The target is a bacterial DUF4160 domain-containing protein.

Target sequence: MPTVKNISSPYRFFFYSFDCNEPMHVHVQRERMACKFWLEPIALSKNHGFTSKELNTIREIIYNNRNKIVEAWHEHCGEASRSEN

Starting minibinder: MTKEEKILALAIALANEAGDDEANNFYFNILRVKFPGKSHQETGDIFFDFVGEGMKLYDELEKALKEKFNQ

All structures and binding changes here are computed predictions, not lab measurements.

The first trial makes the replacements N16T and H40Q, and predicted affinity increases over the starting design. In the binder's first helix, Thr16 keeps asparagine's hydrogen bond to target Tyr16, adding packing against target Met1 and Phe14 and a backbone hydrogen bond to Arg12. Binder Gln40 gives up histidine's contacts with target Phe18. Threonine's methyl group may suit its nonpolar neighbours, though neither replacement is tested alone. Both carry forward.

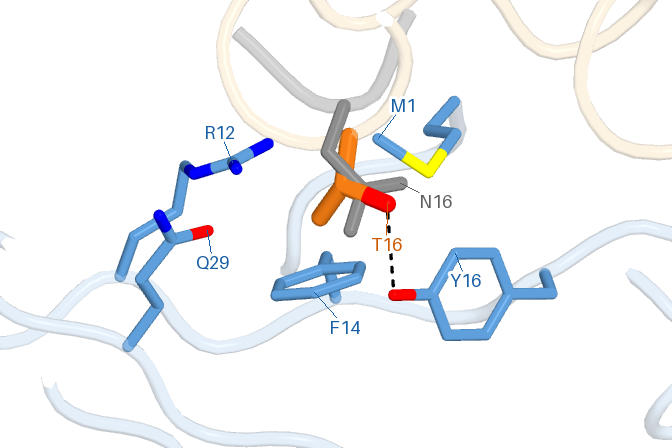
N16T beside target Met1, Phe14 and Tyr16, with the old side chain gray, the new one orange and target residues blue. In every panel, a dashed line is a polar contact in that particular model; the text follows the consensus of the predictions, so the two can differ.

In this model, T16V with G52M appears to leave the binder far worse at binding than the best design so far. Valine lacks the hydroxyl that bonded to target Tyr16. Binder Met52 rests against target His48 but loses glycine's backbone hydrogen bond to it, perhaps through crowding.

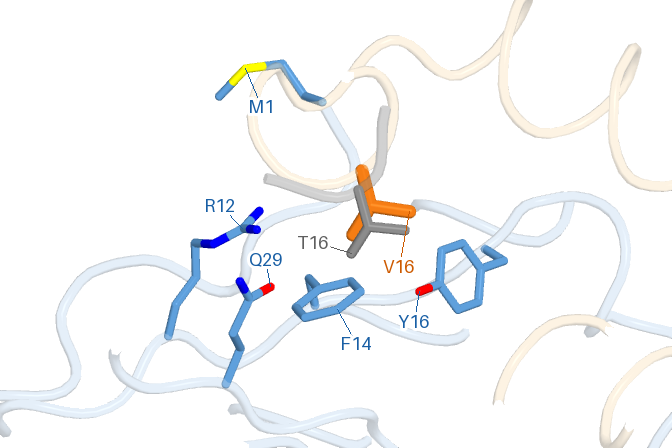
T16V near target Met1, Phe14 and Tyr16.

Carrying N24Y, D45N and F48Y, the binder is expected to attach far less firmly. Both tyrosines find new hydrogen bonds, but neutralizing binder Asp45 removes its salt bridge to target Lys36. That charge pair may matter more than the added contacts.

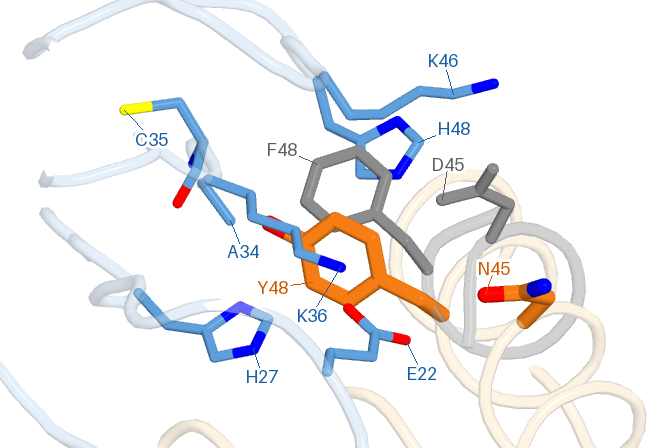
F48Y and D45N near target Cys35, Lys36 and Lys46.

With D21H, D49E and E62T, predicted affinity decreases. Binder His21 loses aspartate's hydrogen bonds to target Ser17, and the third helix loses salt bridges to target Lys46 and Arg32. Binder Glu49 is still negative, so its lost contact suggests that length matters alongside charge.

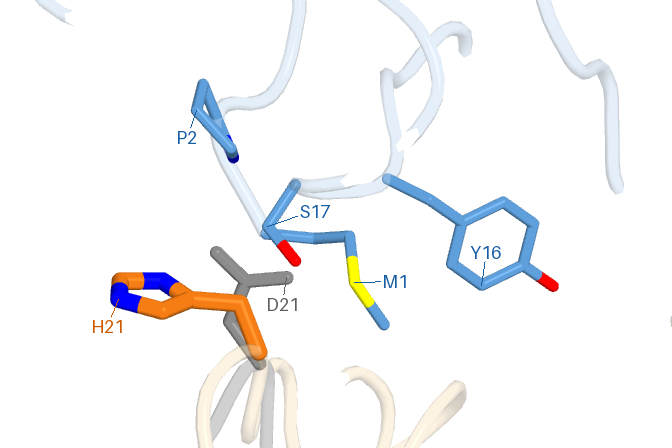
D21H near target Met1 and Ser17.

Q41N, F48H and D59S appear to make binding worse in the model. Binder Phe48 lay across target strands, touching Ala34 to Lys36 and Lys46 to His48. The smaller, more polar histidine abandons much of that surface and bonds to target Asp19. Binder Asn41 trades target Glu22 and Trp38 for Asn21, while binder Ser59 loses a salt bridge to target Arg32.

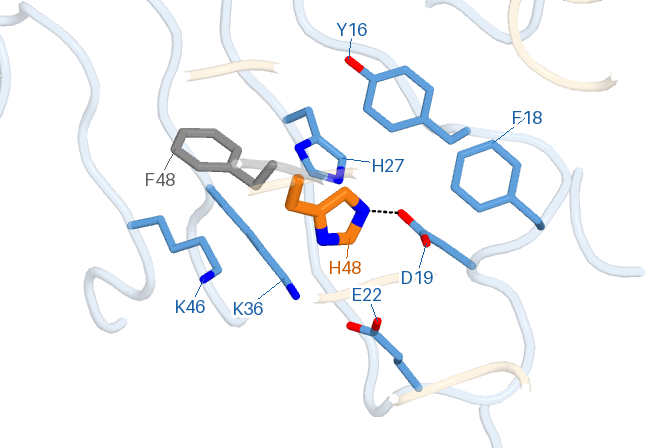
F48H near target Tyr16, Asp19, His27 and Lys46.

Carrying F28M, Q40H and V51F, the binder is predicted to attach more firmly. Binder Phe51 reaches target Ala34, which valine only grazed, although binder Met55 loses packing nearby. Binder Met28 and the restored His40 keep their positions' contacts with target Phe18 and Asn21, respectively. The larger ring at 51 may fill space better, but the gain belongs to the set, and all three are kept.

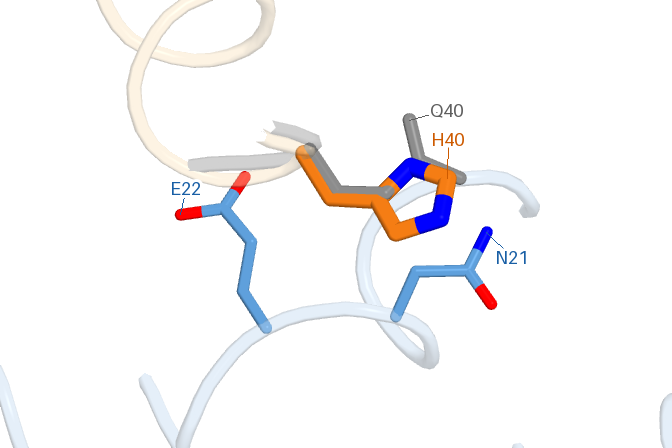
Q40H near target Asn21 and Glu22.

The next trial combines E17Y, N24F and E62P, and computed affinity falls sharply against the best design so far. The model cannot place this binder reliably, so contacts offer no explanation. Proline could disrupt the third helix, and it cannot form binder Glu62's salt bridge to target Arg32.

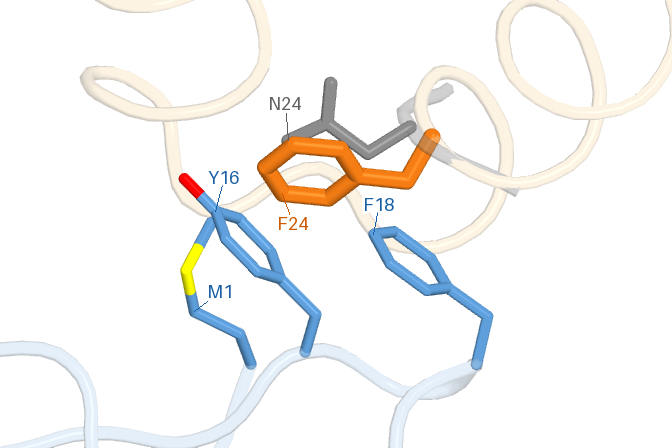
N24F with target Met1, Tyr16 and Phe18.

In the model, D20G, N24S and F47L leave the binder much worse at binding. Binder Ser24 and Leu47 still touch target Tyr16, yet binder Thr16 loses its hold on that residue. The smaller side chains may support the ring less well, and glycine may loosen the binder's loop.

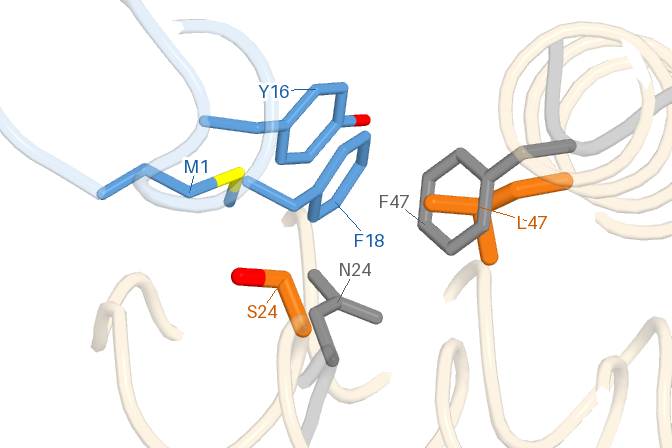
N24S and F47L near target Tyr16 and Phe18.

With F48V, F51M and K56R, the binder is expected to hold less firmly. Of the broad patch that phenylalanine covered, binder Val48 reaches only target Lys46, a plausible cause. Binder Met51 still meets target Ala34, and binder position 56 makes no lasting contact either way.

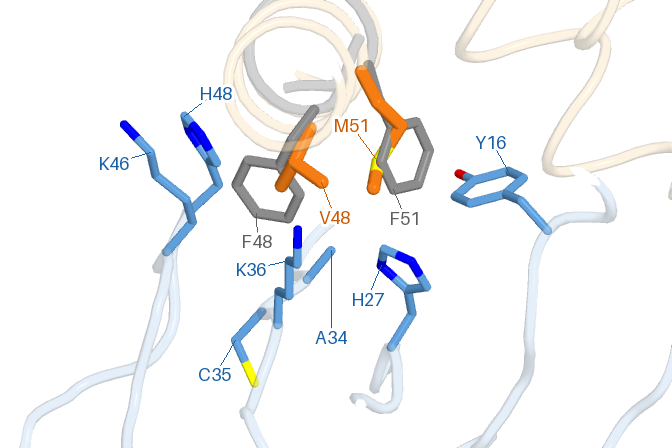
F48V and F51M near target Ala34, Lys36 and Lys46.

T16D and R32T on the binder lower predicted affinity greatly. Binder Asp16 gains a salt bridge to target Arg12 but loses target Phe14 and Tyr16, suggesting that a charge fits this aromatic patch poorly. At binder position 32, only glancing contacts disappear.

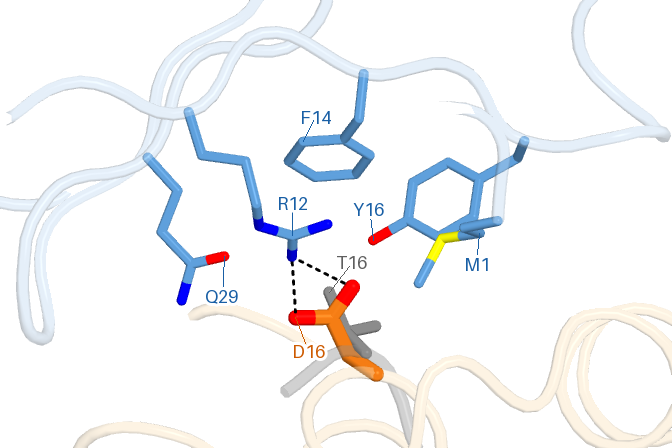
T16D near target Arg12, Phe14 and Tyr16.

M28L, H40N and E62K appear to leave modelled binding no better or worse, and are not kept. Binder Leu28 and Asn40 preserve the packing against target Phe18 and Asn21. Binder Lys62 turns a salt bridge with target Arg32 into a meeting of like charges, hinting that this bridge is dispensable.

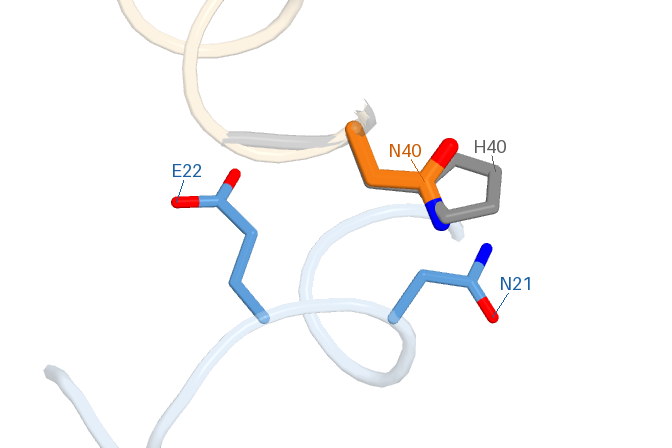
H40N near target Asn21 and Glu22.

Carrying F51L, Y58R and D59E, the binder is predicted to attach about as firmly, so the best design so far stands. Binder Leu51 only brushes target Ala34, and binder Arg58 and Glu59 largely let go of target Arg32. Binder Met55 regains target Gln29, Met33 and Ala34, which may compensate.

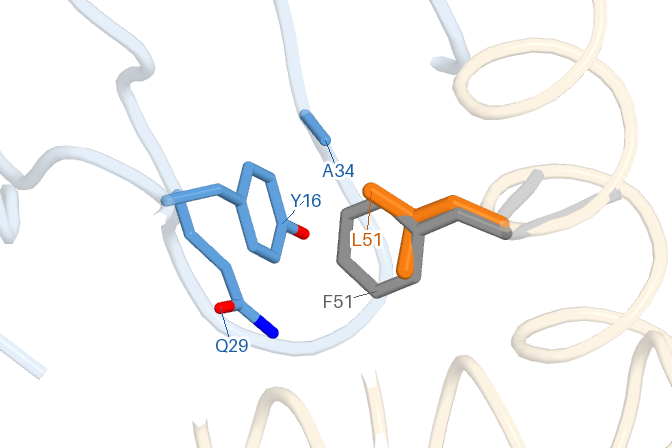
F51L near target Tyr16, Gln29 and Ala34.

With A13Y, Q41R and A64E, predicted affinity increases. Where alanine made no lasting contact, binder Tyr13 lies against target Arg32 and hydrogen-bonds to it, a natural pairing for a polar aromatic ring. Binder Glu17 also engages target Arg12 and Gln29, although binder Thr16 loses its backbone bond to that arginine. Binder Arg41 keeps target Trp38 but leaves Glu22, and binder Glu64 stays off the interface. The first helix's new contacts may explain the gain, and all three replacements carry forward.

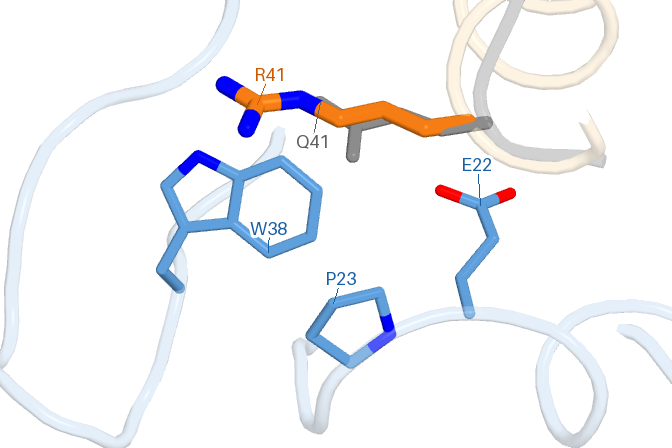
Q41R near target Glu22 and Trp38.

In this model, N25S, M28F and G52A appear to weaken binding. Binder Ser25 and Phe28 retain the contacts with target Ser17 and Phe18. However, binder Ala52 loses the backbone bond to target His48, as methionine did, and binder Tyr13 parts from target Arg32. Even a methyl group may be too much at 52.

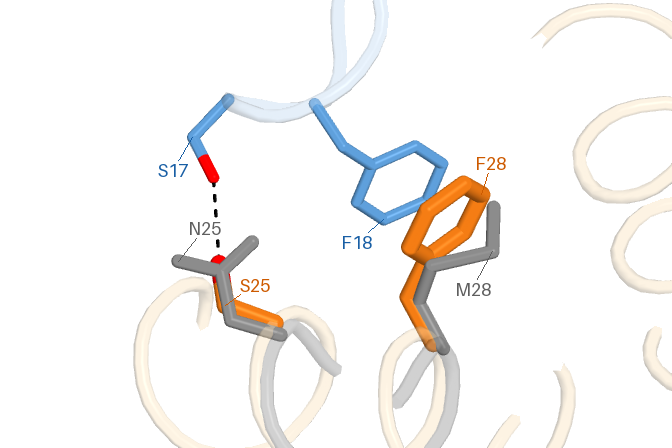
N25S and M28F near target Ser17 and Phe18.

Carrying R32V, F47M and F51R, the binder is expected to attach far less firmly. Binder Met47 keeps target Phe18 but loses Tyr16, while binder Val32 sheds only faint contacts. Binder Arg51 leaves target Ala34 for Phe14 and Gln29. Losing two rings and putting a charge among nonpolar residues may both be costly.

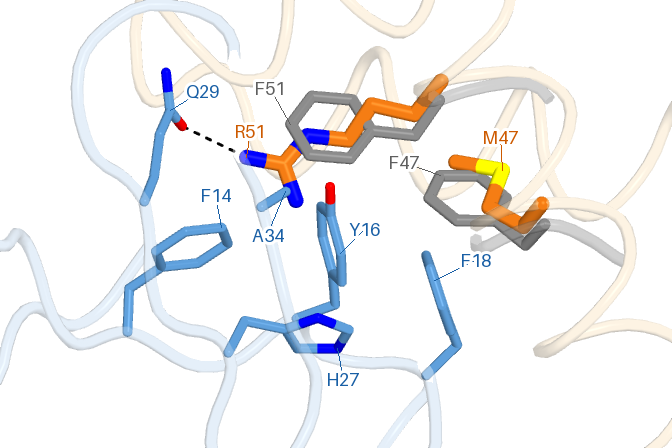
F51R and F47M near target Phe14, Tyr16, Gln29 and Ala34.

With M28F and D59E, predicted affinity decreases. Binder Phe28 touches target Phe18 as methionine did, while binder Glu59 stays against target Arg32 without aspartate's salt bridge. That loss may contribute, but D59E also appeared in a neutral trial, so a poorer fit at 28 is plausible too.

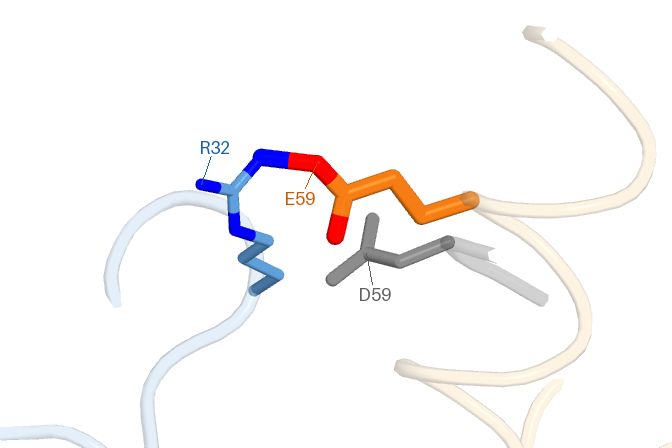
D59E near target Arg32.

The best design overall carries A13Y, N16T, F28M, Q41R, V51F and A64E, with position 40 back at histidine. It is predicted to bind far better than the start, with a confidently modelled interface.

Final sequence: MTKEEKILALAIYLATEAGDDEANNFYMNILRVKFPGKSHRETGDIFFDFFGEGMKLYDELEKELKEKFNQ

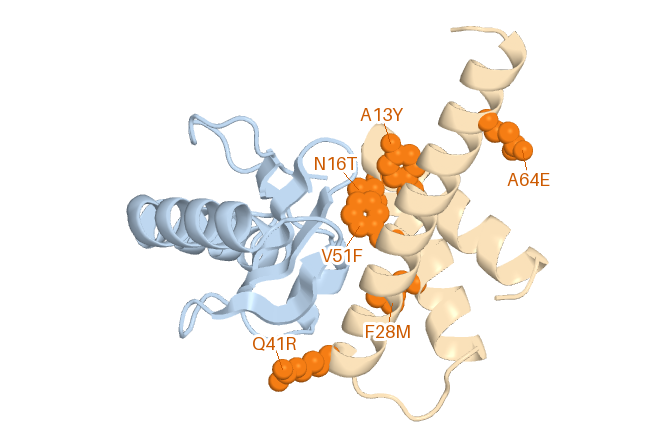
The final complex, with the target pale blue, the binder pale orange and side chains that differ from the start as orange spheres.

Because the replacements came in groups, what this target wants at each position is an inference. The predictions favor a nonpolar centre on the binder's third helix: Phe47 against target Tyr16 and Phe18, Phe48 across the target's strands, and phenylalanine or perhaps leucine at 51 near target Ala34. Glycine at binder position 52 preserves the backbone bond to target His48. On the other helices, they favor Thr16 beside target Phe14 and Tyr16, Tyr13 against target Arg32, and methionine or leucine at 28 against target Phe18.

Around that centre, they favor keeping binder aspartates at 45 and 49 for target Lys36 and Lys46, while binder positions 40 and 62 look more forgiving. They disfavor valine or aspartate at 16, a charge at 51, swapping out the phenylalanines at 47 and 48, added bulk at 52, and proline in the third helix.